# Interface variants of a minibinder against an actinomycete MurNAc-LAA domain

A loop tryptophan, with arginines and histidines nearby, marked the binding site on the target, a MurNAc-LAA domain-containing protein from Actinomycetes.

Target sequence: MSGKRIIIDPGRGGADHGLITQGPAGPISEGDVLWDLASRLEGRMSAIGMETFLSRPANRSPSDAERAATANAVGADLMISLRCETQASPSANGVASFHFGNSHGSVSTIGRNLADFIQREVVARTGLRDCRTHGRTWDLLRLTRMPTVQVDIGYITNPHDREMLVSTQTRDAIAEGILAAVKRLYLLGKNDRPTGTFTFAELLAHELSVERASRLGGS

Starting 91-residue minibinder: MDKNELAKLISKIRIKVMSMDGDEPKKVKKFIKALEKFLKIVEKNDELSEEKKEKIKEIAKKYKEKMTKNPEKFEELLEELIEEIEEVLEE

Predicted complex (target, then binder):
């Protein structure tokens, strides 16, 4: 994955902390959950040779247009936005992924494929209700100059989804899943392991295998 | 509430309604109630032109009728509704 520039967009930030709930180590906000998830994904992506960027510092919540402008300014190859949902009804639940697209044939083909890969990985690893992928023309999706996926990872107002979101083990699994989805987009063949079965150690070993083959072929 | 937030709101209502238990006629009834609340938000919006507000009302009226007549096509009609509203908001 060397040479790939990925911007990770953790939602919320700063005073826009979102819902505050109880985690395993004490109180945790929606913003803290998303920042921690972004950090876990960043670490894994960097370990396999990607150059990673965050759309915001810890203490700010930019608009969707500002987040898109940051992605464009850094010249990212992909943007992955990590959000949660909230709803007055605690029964609303599940994960949905969004890419740029409309029914008139304007669609980010790479964004749609990545959204599909991310959605399947997250569902397989978490068991969150599958609310599928959707094409939308929102500012974040429309104003970015690279393929962009927004992942709405569960409803933090739903007790079950909240329990999964505050679990560090679940956030690790989500980060592994998103990494696997990105590798499927670029490197993994159709005969590779099924969705949800790759570990980070296996993804790293695959990257080192590809890197060795490239050096031998290019030396 | 800006146009981007309005577009996200109607999409979120769709996803919420589709995630509920029940047959299509029950989902249509719940969506129509949510759509009427959405229209009140649109009507009170200070950033939208009166022309855009009227276009959104006409789209909503068209799709309420179609969904009531053809509840088995609810999911398809709902995506069309969202797209038409997004197009008006982007003008």
């Amino acid at each position: 994955m060397s040479g790939k520039r990925i911007i990770i967009d953790p939602g919320r930030g700063g005073a826009d902390h979102g819902l505050i709930t109880q985690g395993p180590a004490g109180p945790i906000s929606e913003g803290d959950v998303l920042w921690d998830l972004a950090s876990r994904l960043e670490g894994r992506m960097s370990a396999i040779g990607m150059e990673t960027f965050l759309s915001r510092p810890a203490n700010r919540s930019p608009s969707d247009a500002e987040r898109a402008a940051t992605a464009n300014a850094v010249g990212a190859d992909l943007m992955i936005s990590l959000r949660c949902e909230t709803q007055a009804s605690p029964s609303a639940n599940g994960v949905a992924s969004f890419h740029f697209g409309n029914s008139h044939g304007s669609v980010s083909t790479i964004g749609r494929n990545l959204a599909d890969f991310i959605q399947r990985e997250v569902v397989a690893r978490t068991g969150l209700r599958d609310c599928r992928t959707h094409g939308r023309t929102w500012d974040l999706l429309r104003l970015t100059r690279m393929p962009t996926v927004q992942v709405d990872i569960g409803y933090i107002t739903n007790p079950h989804d909240r329990e999964m979101l505050v679990s560090t083990q679940t956030r690790d699994a989500i980060a592994e899943g998103i990494l696997a989805a990105v590798k499927r987009l670029y490197l993994l063949g159709k005969n590779d392991r099924p969705t949800g079965t790759f570990t980070f150690a296996e993804l790293l070993a695959h990257e080192l295998s590809v890197e060795r083959a490239s050096r031998l072929g290019g030396s | 509430m800006d146009k981007n937030e309005l577009a996200k709101l109607i999409s979120k209502i769709r996803i919420k309604v589709m995630s509920m238990d029940g047959d299509e006629p029950k989902k249509v009834k719940k969506f129509i109630k949510a759509l009427e609340k959405f229209l009140k938000i649109v009507e009170k919006n200070d950033e939208l032109s009166e022309e855009k507000k009227e276009k959104i009302k006409e789209i909503a009226k068209k799709y309420k009728e179609k969904m009531t007549k053809n509840p088995e096509k609810f999911e398809e009609l709902l995506e069309e509704l969202i797209e038409e509203i997004e197009e008006v908001l982007e003008e």

Binder helix 1 lay against this tryptophan, Trp138, and reached from target Asp64 to Arg129. Helix 4 faced target Arg132, Arg136, Thr137 and the loop bearing Ser103 and His104. All structures were computed, and each effect came from comparing predicted interfaces, not from measurement. Each trial edited the working design, the best so far, and was judged against it. Residues belong to the binder unless assigned to the target.

Trial 1. p.Lys12Thr/p.Glu83Ser/p.Glu86Lys was predicted to be strongly deleterious. Lys12 had formed a salt bridge with target Glu85, while Glu83 and Glu86 had hydrogen-bonded to target Ser103 and Thr137, respectively. The variant could not be placed reliably, and no single edit could be blamed.

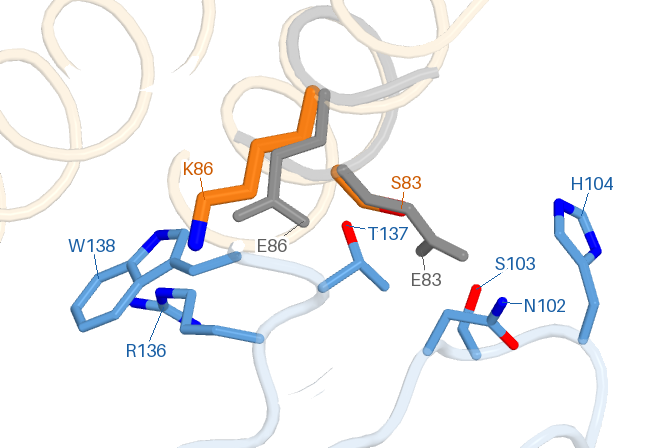
p.Glu83Ser/p.Glu86Lys overlaid on the earlier pose, with old side chains gray, new ones orange and target residues, including Ser103 and Thr137, blue. In every panel, a dashed line is a polar contact in that particular model; the text goes by what most predictions agree on, which may be fewer bonds.

Trial 2. p.Ser11Met/p.Glu86Ser/p.Glu87Lys was predicted to be very harmful, leaving the binding mode uncertain. Ser11 had hydrogen-bonded to target Arg136 and rested against Trp138, where methionine may have been too bulky. The glutamates' hydrogen bonds to target Thr137 and His104 were also at stake.

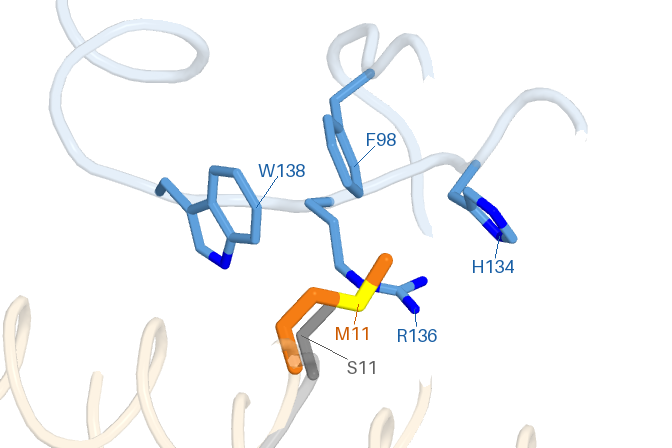
p.Ser11Met on the earlier pose, beside target Arg136 and Trp138.

Trial 3. The predicted effect of p.Ser11Asp/p.Arg14Ser/p.Ser19Asp was severely deleterious. Added negative charge might have seemed suited to target Arg129, Arg132 and Arg136, yet no dependable complex emerged. Matching the overall charge was apparently not enough.

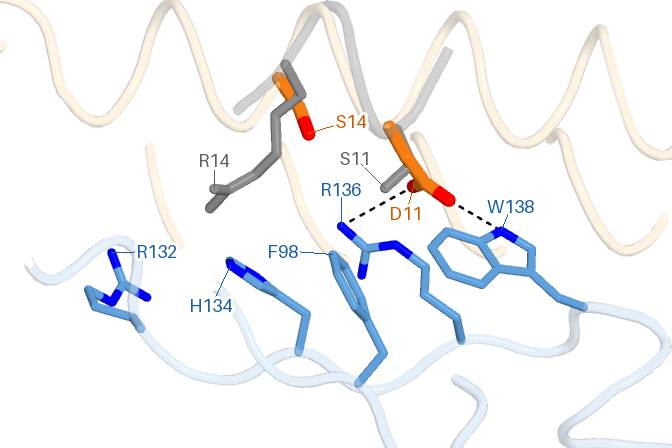
p.Ser11Asp/p.Arg14Ser with target Arg132, Arg136 and Trp138.

Trial 4. p.Ser19Tyr was predicted to be strongly beneficial and entered the working design. The backbone hydrogen bond to target Arg129 persisted. Tyrosine also packed against target Cys131 and Arg132, hydrogen-bonding to Arg132 and the Cys131 backbone. Its ring and hydroxyl probably engaged a surface beyond serine's reach. Nearby, Arg14 gained a hydrogen bond to target His134.

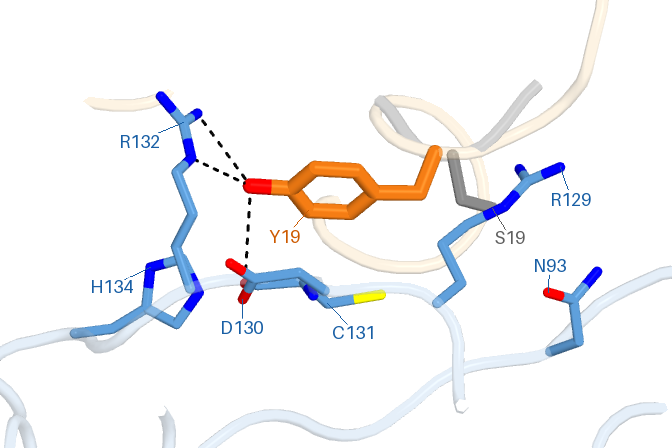
p.Ser19Tyr with target Arg129, Cys131 and Arg132.

Trial 5. p.Ala7Ile/p.Tyr19Phe was predicted to be very harmful, with no trustworthy placement. Phenylalanine lacked the hydroxyl for hydrogen bonding near target Cys131 and Arg132. Alternatively, branched isoleucine may have crowded target Trp138, which Ala7 had only grazed.

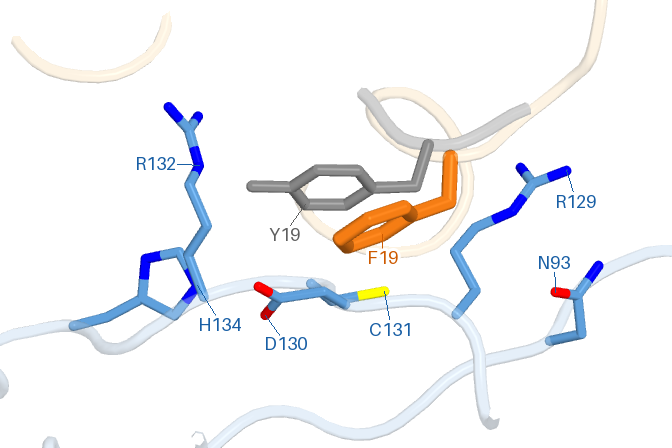
p.Tyr19Phe on the earlier pose, near target Cys131 and Arg132.

Trial 6. For p.Lys8Met/p.Glu83Gln, the prediction was strongly deleterious and the interface unresolved. Lys8 had lain against target Trp138 while pairing with Asp64, a salt bridge that methionine could not make. Glu83, which had touched target Ser103, lost its charge too, so the cause remained ambiguous.

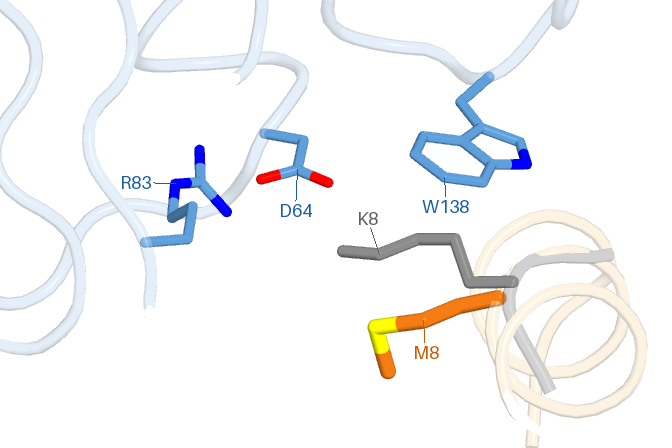
p.Lys8Met on the earlier pose, near target Asp64, Arg83 and Trp138.

Trial 7. p.Lys12Arg alone was predicted to be very harmful. Lys12 had packed against target Glu85, and although arginine preserved the charge, the binder no longer docked convincingly. The broader guanidinium group may have fitted this loop poorly.

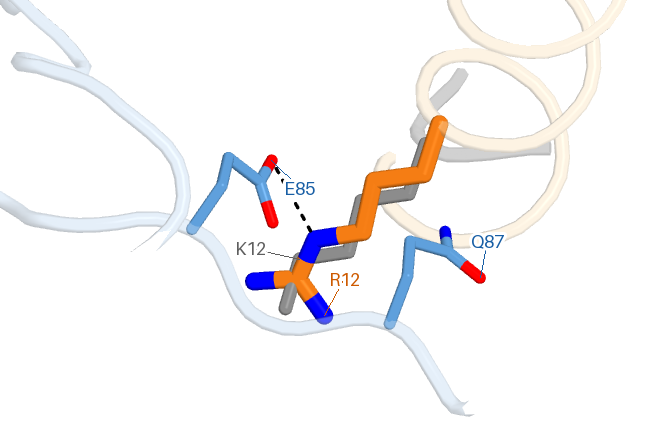
p.Lys12Arg with target Glu85 and Gln87.

Trial 8. p.Ser11Asp/p.Glu86Trp was predicted to be severely deleterious and gave no credible arrangement. Aspartate replaced the hydroxyl that had bonded to target Arg136, while tryptophan added bulk where Glu86 had only brushed target Arg136, Thr137 and Trp138. Either could have disturbed this patch.

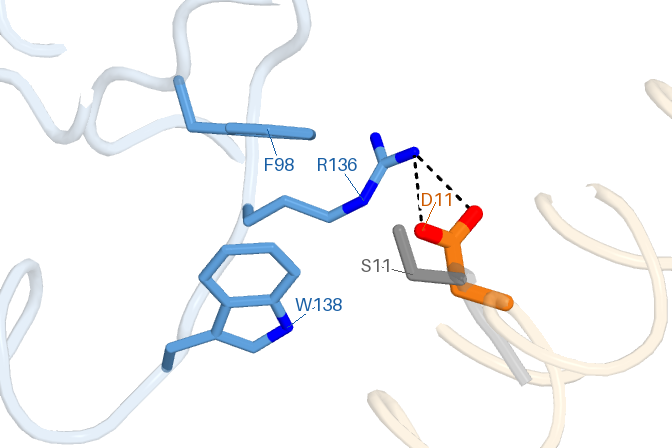
p.Ser11Asp with target Phe98, Arg136 and Trp138.

Trial 9. Together, p.Ala7Ile/p.Lys12Arg/p.Lys16Asp were predicted to be very harmful, and new contacts could not be assigned. Lys16 had leaned on target Gln87, and Ala7 had sat near target Trp138. Because Arg12 was damaging alone, little could be inferred about the other edits.

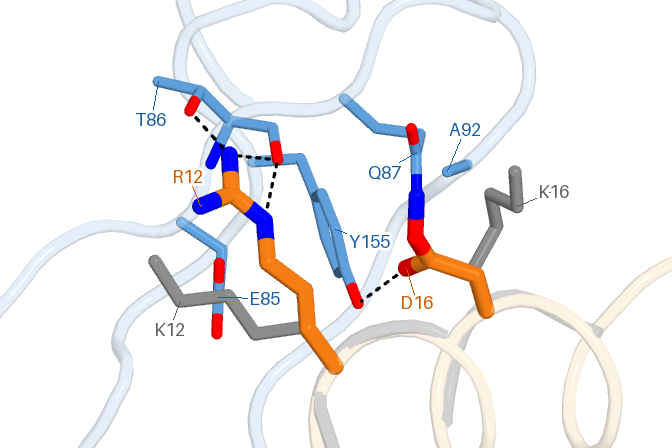
p.Lys12Arg/p.Lys16Asp with target Glu85 and Gln87.

Trial 10. p.Lys12Arg/p.Ile15Val was predicted to be strongly deleterious. Here a complex was modelled, with Arg12 retaining the packing against target Glu85 and forming a salt bridge to it. The shorter Val15 touched target Cys131, whereas Ile15 had met target His134. A plausible salt bridge thus did not guarantee a better interface.

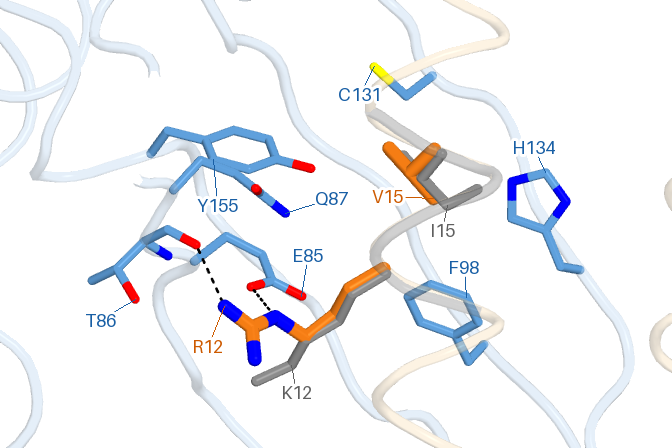
p.Lys12Arg/p.Ile15Val with target Glu85, Cys131 and His134.

Trial 11. p.Ser11Tyr/p.Tyr19Val/p.Glu87Asn was predicted to be very harmful, leaving the binder's position in doubt. Valine could not reproduce tyrosine's side-chain hydrogen bonds to target Cys131 and Arg132. A ring at position 11 may also have crowded target Trp138, and Asn87 may have fallen short of target His104.

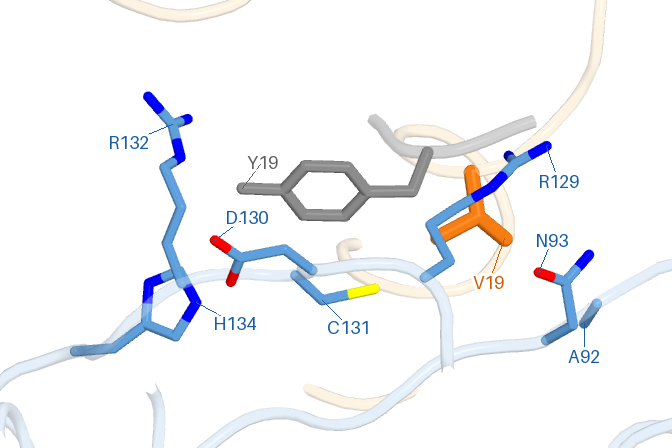
p.Tyr19Val on the earlier pose, beside target Cys131 and Arg132.

Trial 12. The edits p.Asn4Tyr/p.Ser11His/p.Lys16Arg had a severely deleterious predicted effect. Asn4 had hydrogen-bonded to target Asp64 and the Asp139 backbone, a role suited to a compact amide. Every edit enlarged a contacting side chain, but without a reliable structure, crowding remained conjecture.

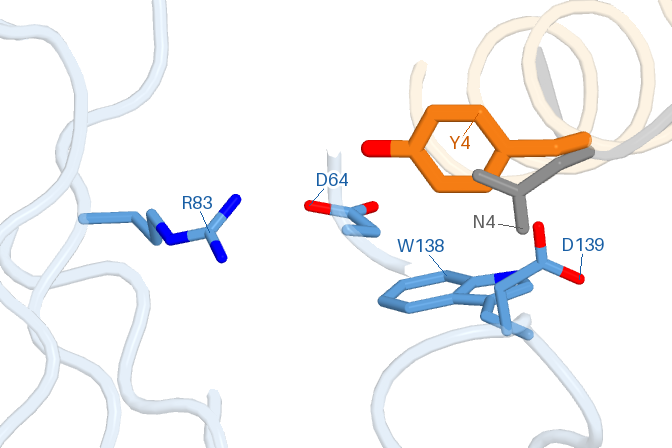
p.Asn4Tyr on the earlier pose, near target Asp64 and Asp139.

Trial 13. p.Tyr19Lys was predicted to be very harmful, and no convincing complex resulted. It removed the ring that had covered target Cys131 and Arg132 and brought positive charge toward target Arg129 and Arg132. Both lost packing and repulsion plausibly contributed.

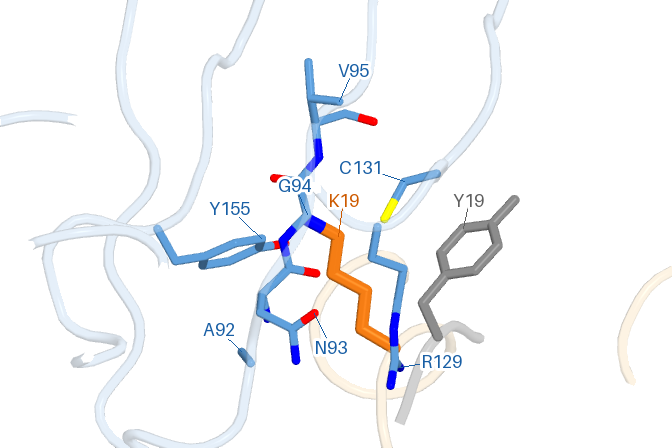
p.Tyr19Lys on the earlier pose, near target Arg129 and Cys131.

Trial 14. p.Lys8His/p.Ile15Asp/p.Glu90Tyr was predicted to be strongly deleterious, with uncertain docking. Histidine was unlikely to sustain the salt bridge to target Asp64, and aspartate put a charge where isoleucine had packed against target His134. Glu90 had made only marginal contact with target Thr137.

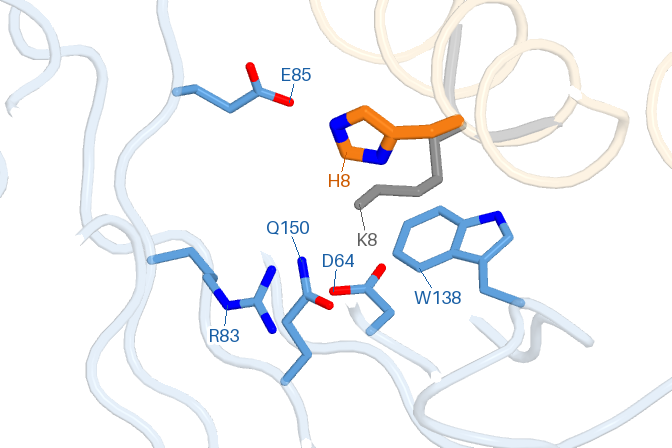
p.Lys8His on the earlier pose, beside target Asp64 and Trp138.

Trial 15. On its own, p.Glu86Trp was predicted to be very harmful and yielded no dependable placement. Although Glu86 had only skimmed target Arg136, Thr137 and Trp138, there may have been no room for an indole. This edit could have sufficed to explain trial 8.

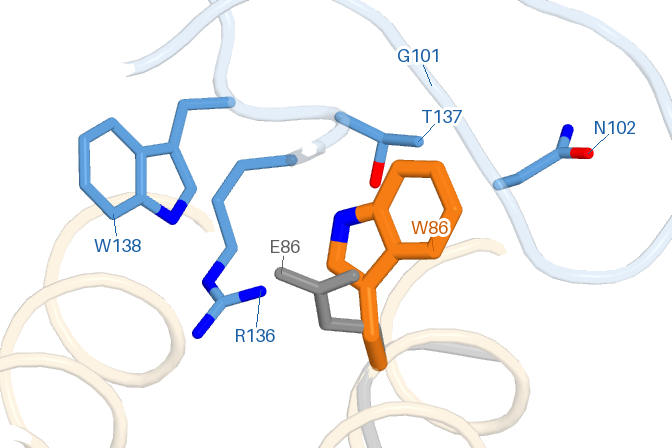
p.Glu86Trp on the earlier pose, near target Arg136, Thr137 and Trp138.

Trial 16. p.Ala7Met/p.Lys16Tyr was predicted to be very helpful and was carried forward. Met7 packed against target Trp138, which alanine had scarcely reached. Tyr16 kept the contact with target Gln87 and extended it to Ser89 and Ala92, while Lys12 gained a hydrogen bond to the target Thr86 backbone. Broader packing probably helped, although the edits' contributions were not separated.

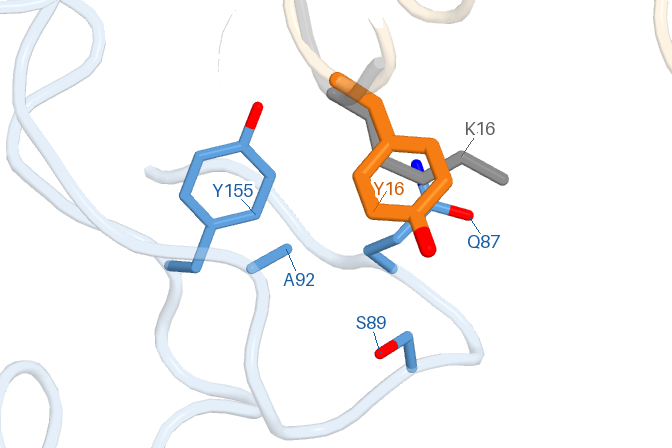
p.Lys16Tyr with target Gln87, Ser89 and Ala92.

Trial 17. p.Met7Ala/p.Glu83Asp/p.Glu90Tyr was predicted to be beneficial and became the working design. Tyr90 exchanged glutamate's hydrogen bond to target Thr137 and salt bridge to Arg142 for packing against both and Trp138. Asp83 kept the bonds to target Ser103, lost that to His104 and touched Asn102. Glu86 gained packing against target Arg136 and hydrogen bonds to Trp138 and the Thr137 backbone. These gains apparently outweighed losing the Met7 packing and a salt bridge between Asp21 and target Arg129.

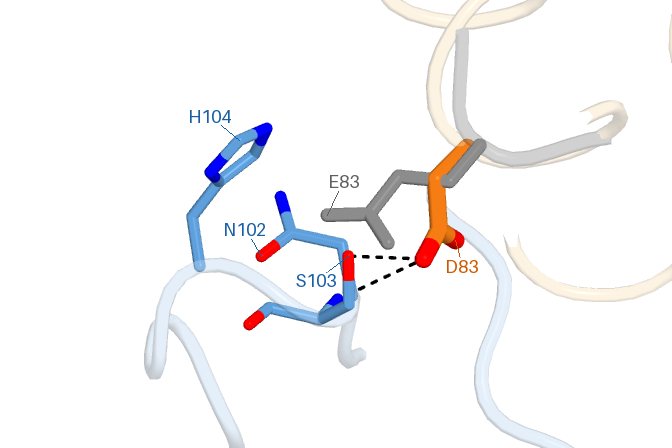
p.Glu83Asp with target Asn102, Ser103 and His104.

Trial 18. p.Lys8Tyr/p.Arg14Glu/p.Tyr16Pro was predicted to be neutral and was not retained. Tyr8 stayed against target Trp138 and replaced lysine's salt bridge with hydrogen bonds to target Asp64 and Gln150. Glu14 gave up the bond to target His134 but turned like-charge proximity to Arg136 into a salt bridge. Pro16 met target Gln87, Ala92 and Tyr155, and the contacts of Ser11, Lys12 and Ile15 shifted. Gains and losses may have cancelled.

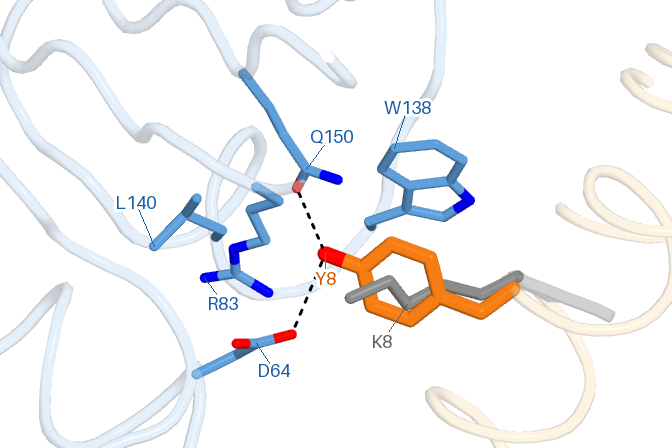
p.Lys8Tyr with target Asp64, Trp138 and Gln150.

The best design overall came from trial 17. It carried p.Lys16Tyr/p.Ser19Tyr/p.Glu83Asp/p.Glu90Tyr, and its confidently modelled interface ranked far above the starting one.

Final sequence: MDKNELAKLISKIRIYVMYMDGDEPKKVKKFIKALEKFLKIVEKNDELSEEKKEKIKEIAKKYKEKMTKNPEKFEELLEELIDEIEEVLYE

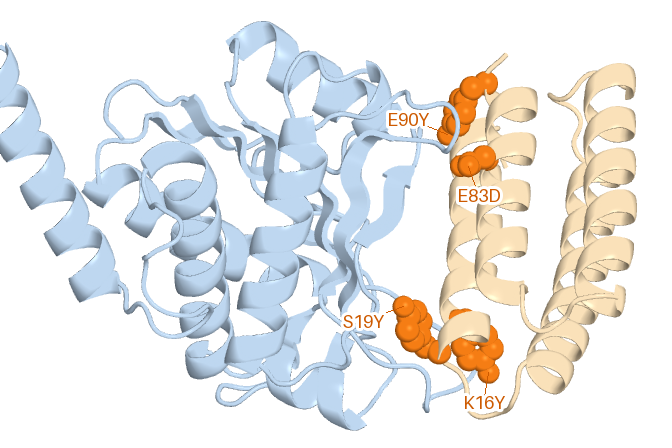
The final complex, with the target pale blue, the binder pale orange and side chains differing from the start as orange spheres.

On helix 1, the predictions most clearly favored tyrosine at position 19, combining packing and hydrogen bonding at target Cys131 and Arg132. They also favored designs retaining compact, polar Asn4 and Ser11, hydrophobic Ile15 against target Phe98 and His134, and Lys12 beside target Glu85, although only position 12 was tested alone. In combination with other edits, position 8 accepted lysine or tyrosine, each reaching target Asp64 and Trp138, and position 16 accepted tyrosine or proline against target Gln87 and Ala92.

On helix 4, the favored design paired Glu75 and Glu79, neither of them varied, with target Arg132 and Arg136. It offered hydrogen-bonding carboxylates at positions 83, 86 and 87 and laid Tyr90 against target Trp138 and Arg142. The predictions argued directly against Arg12, Lys19 and Trp86 and, less conclusively, against bulky or acidic residues at position 11 and removal of the Tyr19 hydroxyl.